Nanobody design against a bacterial DUF465 domain-containing protein

The target is a DUF465 domain-containing protein: MANSQQLRETLLRTDEEFRRLTEQHQDLKTRLHTLSHQLSRNGTEDLEKATLKKRKLQLKDRMEEILRQRHSPTDLATIGPSI

The starting nanobody, numbered sequentially along its chain: QVQLVETGGGLVQPGGSLRLSCTASGFDLDMNFLTWYRQAPGKQRELVAVIDSIDGTANYTDSVRGRFTISRDNTKNMVYLQMNSLKPEDTAVYYCNVMVSGSWGQGTQVTVSS

Co-folded model of the target and the binder:
């Protein structure tokens, strides 16, 4: 179980935080898609779009961090994830 | 149950101030943006203020920047909107939102009469 996709699938079944982050990320992706097809009338939609993009990146960064933590406990063990 | 309860609206003269409060219950707010929207009669609901629940950064639409301040009580599931220098065009029902899914409370009416 070494590759990233297999680890993702395992975490979706077993890790409540990773599952929650994945669901939120998909919801934001869908909402951003909807907003990209609307004409902006003022700055309100620009703020909403920028806000959702920021949150989507935050979620992606956290999910990738979880994946790295689960992938690398054996390679650089001198400072390991024991803390 | 998820509940959003907005309070603090009222009738105020131009130039006046109001502080809106939002109590949220039934879920964890730490992983979302905390927002205020408003809807004037005959218009679409519009986002006016947002605070990032992670880093505390606040952003506003240009029409309210410098006059409105969004904040959160870190010890409670409470969100506030301090509204200063109110204008007749700020008249609307104000809603908080704490989830991407779009659950809405009943809102609180703000009326700025000239």

All structures and changes in binding here are computed, not measured.

1. I'd call F33M a big predicted winner for binding the target. In CDR1, F33 lies against target T51, K54 and R55; methionine keeps only the latter two, while binder D28 gains a salt bridge to target R20 but nears E16, a like charge. A flexible side chain may fit the long lysine and arginine stems better than a rigid ring. This mutant becomes the baseline.

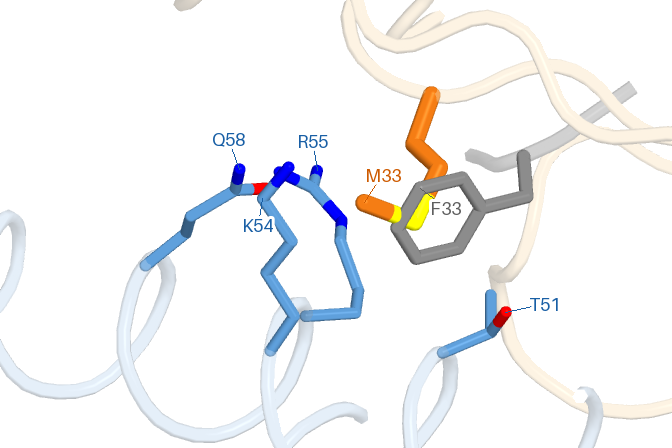
F33M beside target T51, K54, R55 and Q58, with the old side chain gray, the new one orange and target residues blue. Here and below, any dashes link polar atoms that lie close in one sampled model; the text goes by what most predictions agree on, which may be fewer bonds.

2. The pair V100A and S101R underperforms the baseline in predicted binding. In CDR3, position 100 trades target Q24 for L28, and the arginine finds no steady partner where serine grazed target D27. Binder D28 also loses target R20. Either swap could be responsible, and neither is kept.

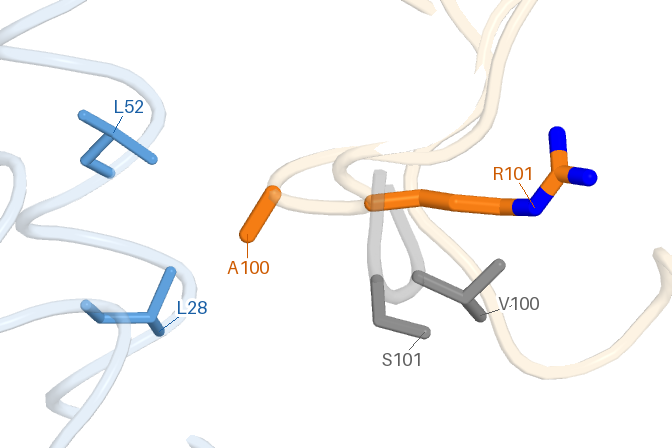
V100A and S101R near target L28 and L52, with the old binder laid onto the new pose.

3. Engagement of the target by the N32D mutant is predicted to stay about the same. A glancing CDR1 contact with target R55 becomes a salt bridge, but binder D28 loses its bridge to target R20, so the two may cancel. The baseline stands.

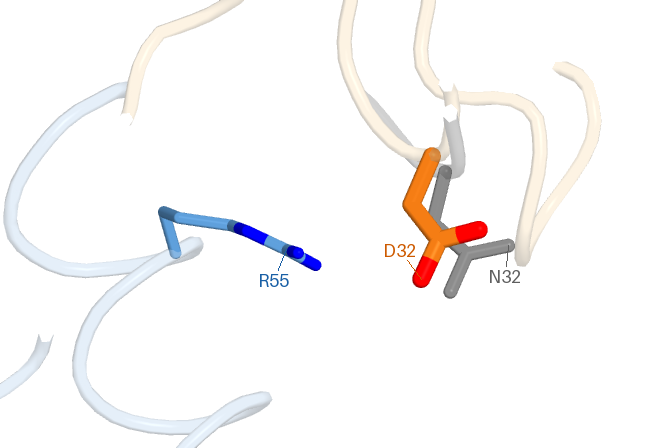
N32D beside target R55.

4. Where D52E and D55G are made, the binder's predicted affinity slips. Both CDR2 aspartates pair with target K54. Glutamate keeps its bridge but drops the hydrogen bond to target Q58, glycine gives up the other bridge, and binder I54 leaves Q58. The two short acids seem better fitted to this site, and they stay.

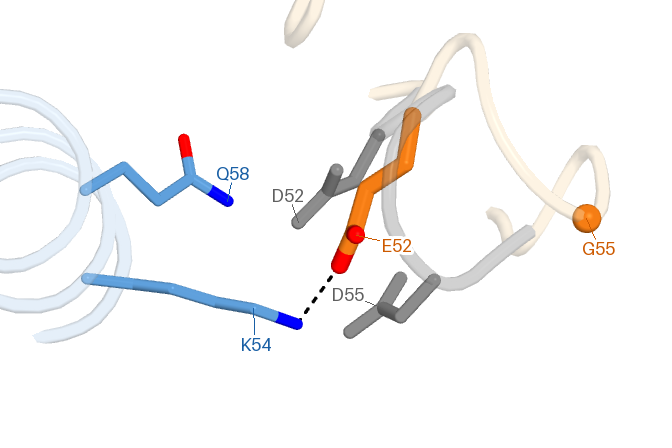
D52E and D55G with target K54 and Q58.

5. I'd call A58T with M99V a winner in predicted binding. Binder position 58, in CDR2, has no steady contact either way. In CDR3, valine gives up methionine's packing on target T51 and L52, keeps R55 and adds a backbone hydrogen bond to R31. Binder N59 and V100 gain target L47 and L28 respectively, while binder D28 loses R20. The shorter side chain may let the loop settle better, though the swaps aren't separated. Both enter the baseline.

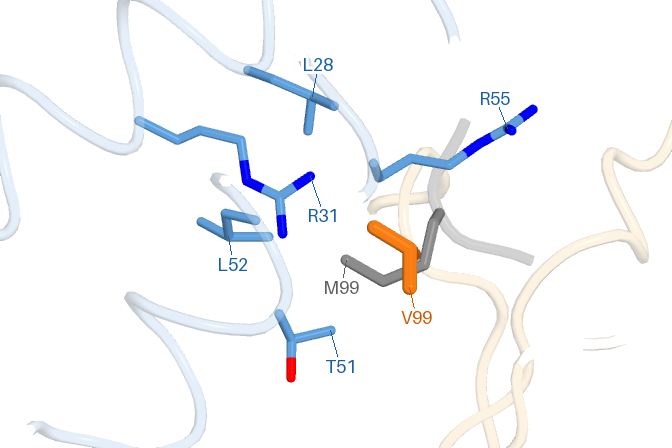
M99V among target L28, R31, T51, L52 and R55.

6. Together, M31N and G102R outperform the baseline in the predictions. Neither old residue has a steady contact. Now N31 in CDR1 hydrogen-bonds through the backbone to target R55, and R102 in CDR3 bridges to target D27 and lies along R31 despite their like charges. Binder N32 gains R55 and M33 gains T51, while binder D30 loses its R55 bridge and V100 leaves L28. Either swap could supply the gain, and both are carried forward.

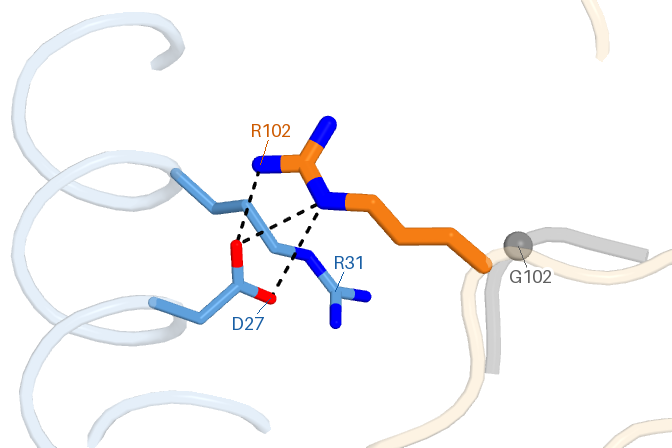
G102R with target D27 and R31.

7. Predicted engagement of the target by the S101R mutant is essentially unchanged. Serine and arginine both just brush target R31, so the added charge has little to act on. The swap isn't kept, but it suggests V100A was the more likely problem in mutant 2.

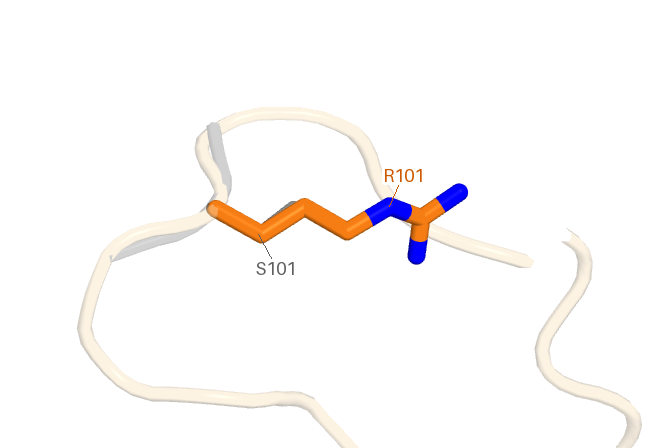
S101R, with no target residue close enough to be drawn.

8. With V99M and V100A, expected affinity falls. Methionine returns to target T51 and L52, and the backbone bond to R31 passes to A100, which contacts L28 instead of Q24. Binder V50 loses its packing on target L47, and R102 its packing on R31, suggesting a shifted fit. Both valines stay.

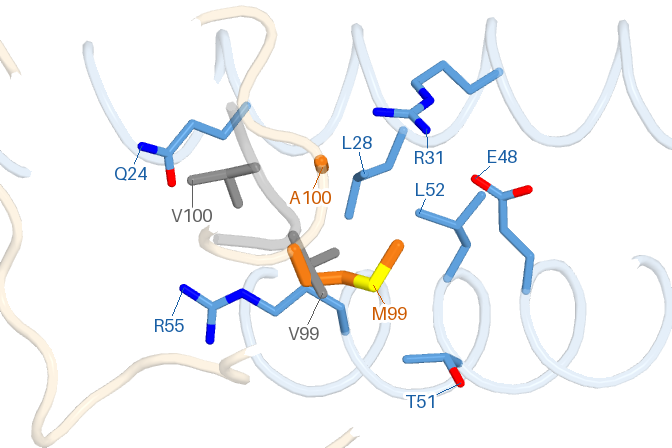
V99M and V100A with target Q24, L28, R31, E48, T51, L52 and R55.

9. I'd call V50P with D52Q a heavy predicted loser. In the baseline's CDR2, V50 rests on target L47 and T51, and D52 holds K54 and Q58. The mutant can't be placed reliably, so there are no new contacts to read. Proline may distort the strand, and glutamine removes a charge. Both are dropped.

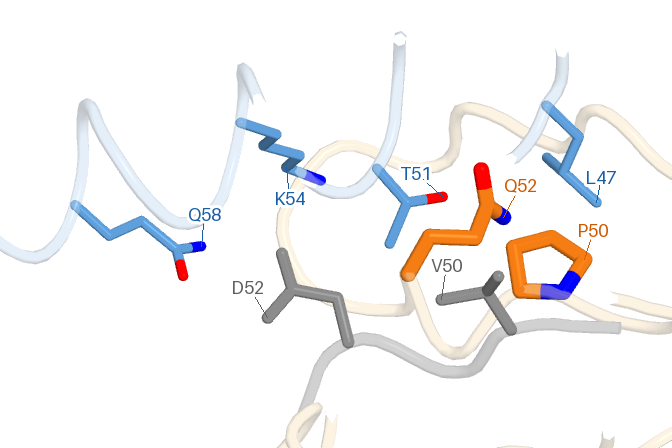
V50P and D52Q, laid onto the earlier design's pose, with target L47, T51, K54 and Q58.

10. N31D roughly matches the baseline in predicted binding. The hydrogen bond to target R55 runs through the backbone and survives, and the acid forms no salt bridge, which probably explains the indifference. The baseline keeps N31.

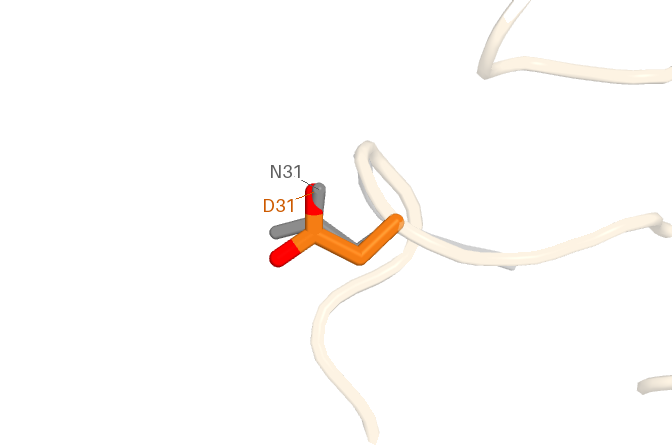
N31D, with no target residue near enough to be shown.

11. Engagement by the mutant carrying D52N and R102N wanes in the model. N52 still hydrogen-bonds to target Q58 but loses the K54 bridge, and N102 loses the D27 bridge and only skims R31. Binder T57 also lets go of K54, though M33 gains Q58. Losing charge pairs is the likely cost, but I can't apportion it. Neither swap is retained.

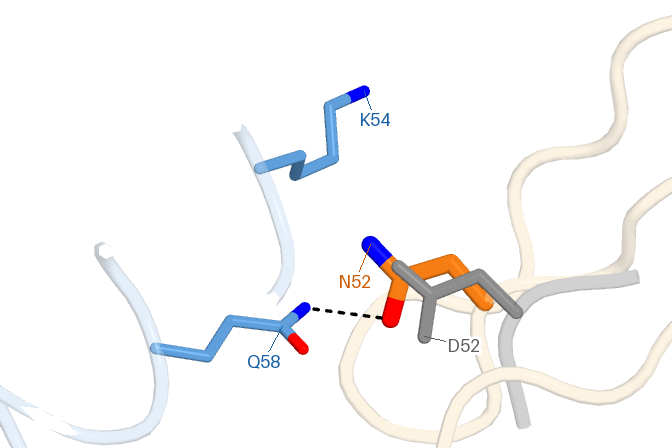
D52N beside target K54 and Q58.

12. Where T57S and V99L are made, predicted affinity declines. Serine preserves the CDR2 hydrogen bond to target K54. Leucine, like methionine, reaches target T51 and L52, and the backbone bond to R31 goes. Binder M33 loses T51, V50 loses target L47, and V100 moves from Q24 to L28; a new bond from binder E46 to target T44 doesn't compensate. I suspect the leucine, without proof. The baseline holds.

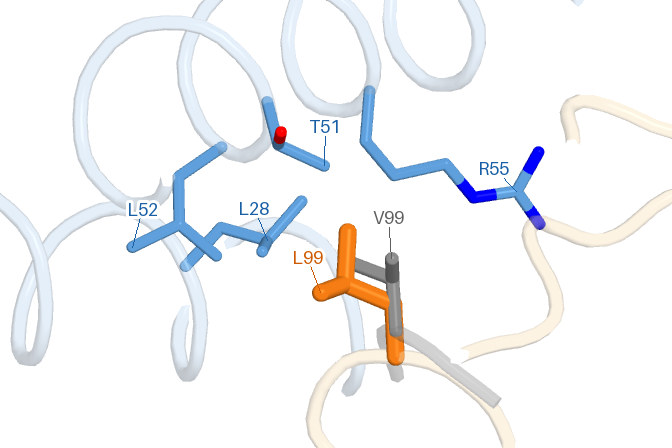
V99L with target L28, T51, L52 and R55.

13. I'd call V99W a major loser for predicted binding. Tryptophan keeps the backbone bond to target R31 but trades R55 for E48, T51 and L52, and binder R102 stops packing on R31. This lone swap is the clearest sign that bulk suits position 99 poorly, even when it touches more of the target. Valine remains.

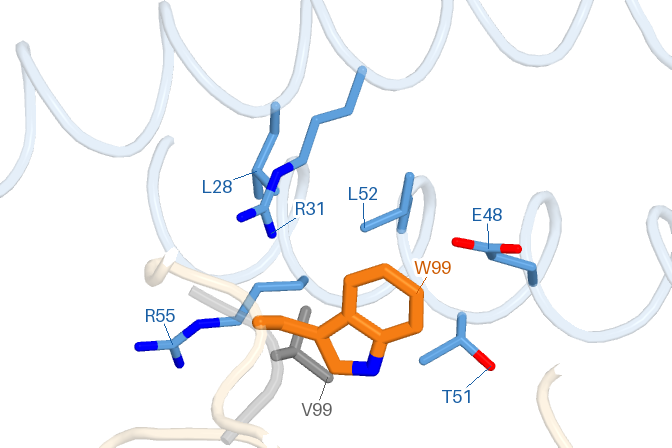
V99W among target L28, R31, E48, T51, L52 and R55.

14. The combination of I54V and T57P falls short of the baseline in modelled binding. The shorter valine no longer reaches target Q58, and proline has no hydroxyl to offer K54. Binder D55 loses its K54 bridge, N32 loses R55 and V50 loses target L47, with only V100 gaining L28. CDR2 appears to loosen, and neither swap is kept.

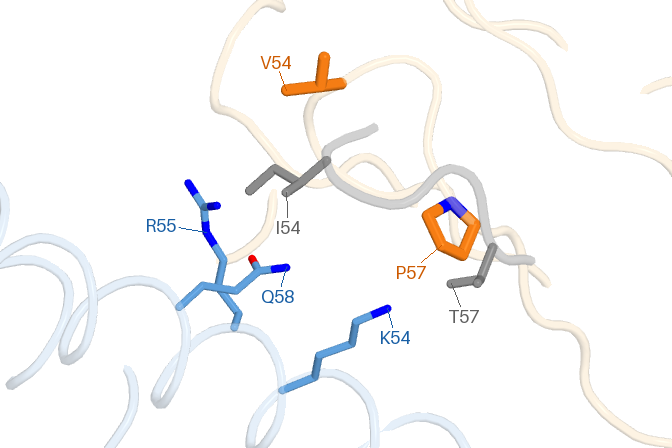
I54V and T57P with target K54, R55 and Q58.

15. Engagement by the V50P and D52F mutant is predicted to drop sharply. Again no dependable structure emerges to show what replaces the contacts with target L47, T51, K54 and Q58. Proline is shared with mutant 9, but both mutants also remove the D52 charge, so I can't blame it alone. The baseline is unchanged.

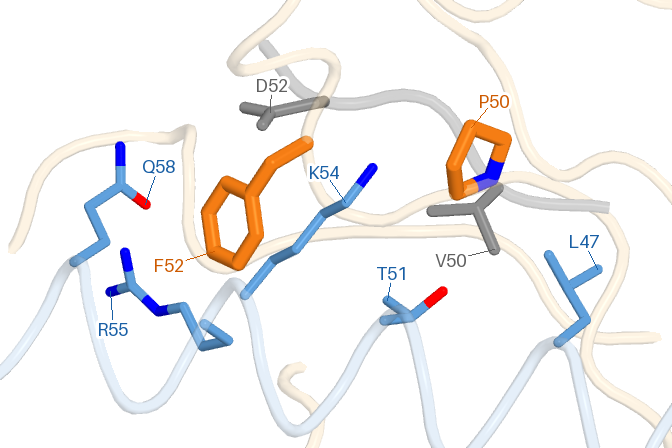
V50P and D52F with target L47, T51, K54, R55 and Q58.

16. With V99M and R102S, computed affinity weakens. Methionine adds target T51 and L52 while keeping R55 and the backbone bond to R31, but serine loses the D27 bridge and the R31 packing. Extra length at 99 and the missing arginine could each contribute. Neither swap is adopted.

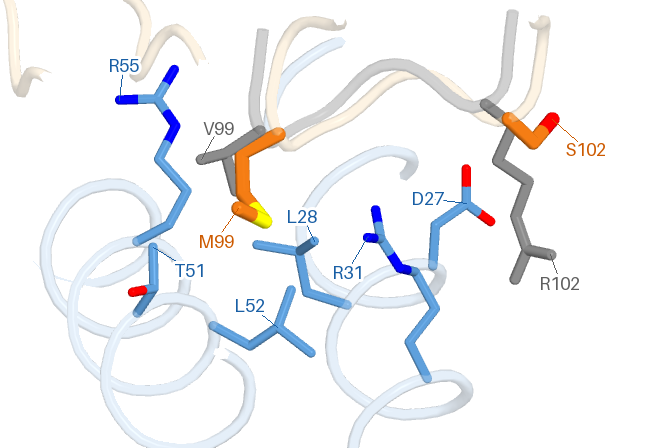
V99M and R102S with target D27, L28, R31, T51, L52 and R55.

The best design is mutant 6, carrying M31N, F33M, A58T, M99V and G102R. It is predicted to bind far better than the start, with moderate confidence in the interface: QVQLVETGGGLVQPGGSLRLSCTASGFDLDNNMLTWYRQAPGKQRELVAVIDSIDGTTNYTDSVRGRFTISRDNTKNMVYLQMNSLKPEDTAVYYCNVVVSRSWGQGTQVTVSS

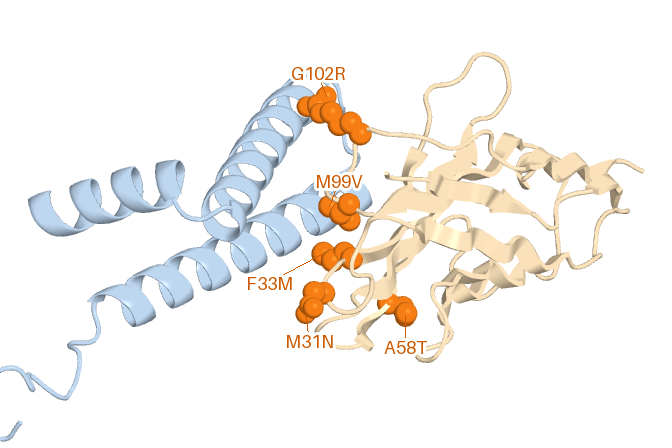
The final complex, target pale blue and binder pale orange, with side chains that differ from the start as orange spheres.

On this helical surface, the predictions favor a binder built around target K54 and R55. Methionine at binder 33 lies against their stems and beats phenylalanine. Binder D52, D55 and T57 meet K54 with short acids and a hydroxyl, D52 and I54 engage target Q58, and binder 31 and 32 hydrogen-bond to R55. Binder L47, V50, N59 and T61 cover target L47, and binder Y37 hydrogen-bonds to target E48. In CDR3, the favored arrangement is a compact valine at 99, a valine at 100 against target Q24, and an arginine at 102 reaching target D27, though the evidence for the last two comes from paired swaps.

Extra charge at binder 31, 32 or 101 brings no predicted gain. The predictions argue against large side chains at 99 and, with less certainty about the individual swaps, against prolines at 50 or 57 and removing the acids that face target K54.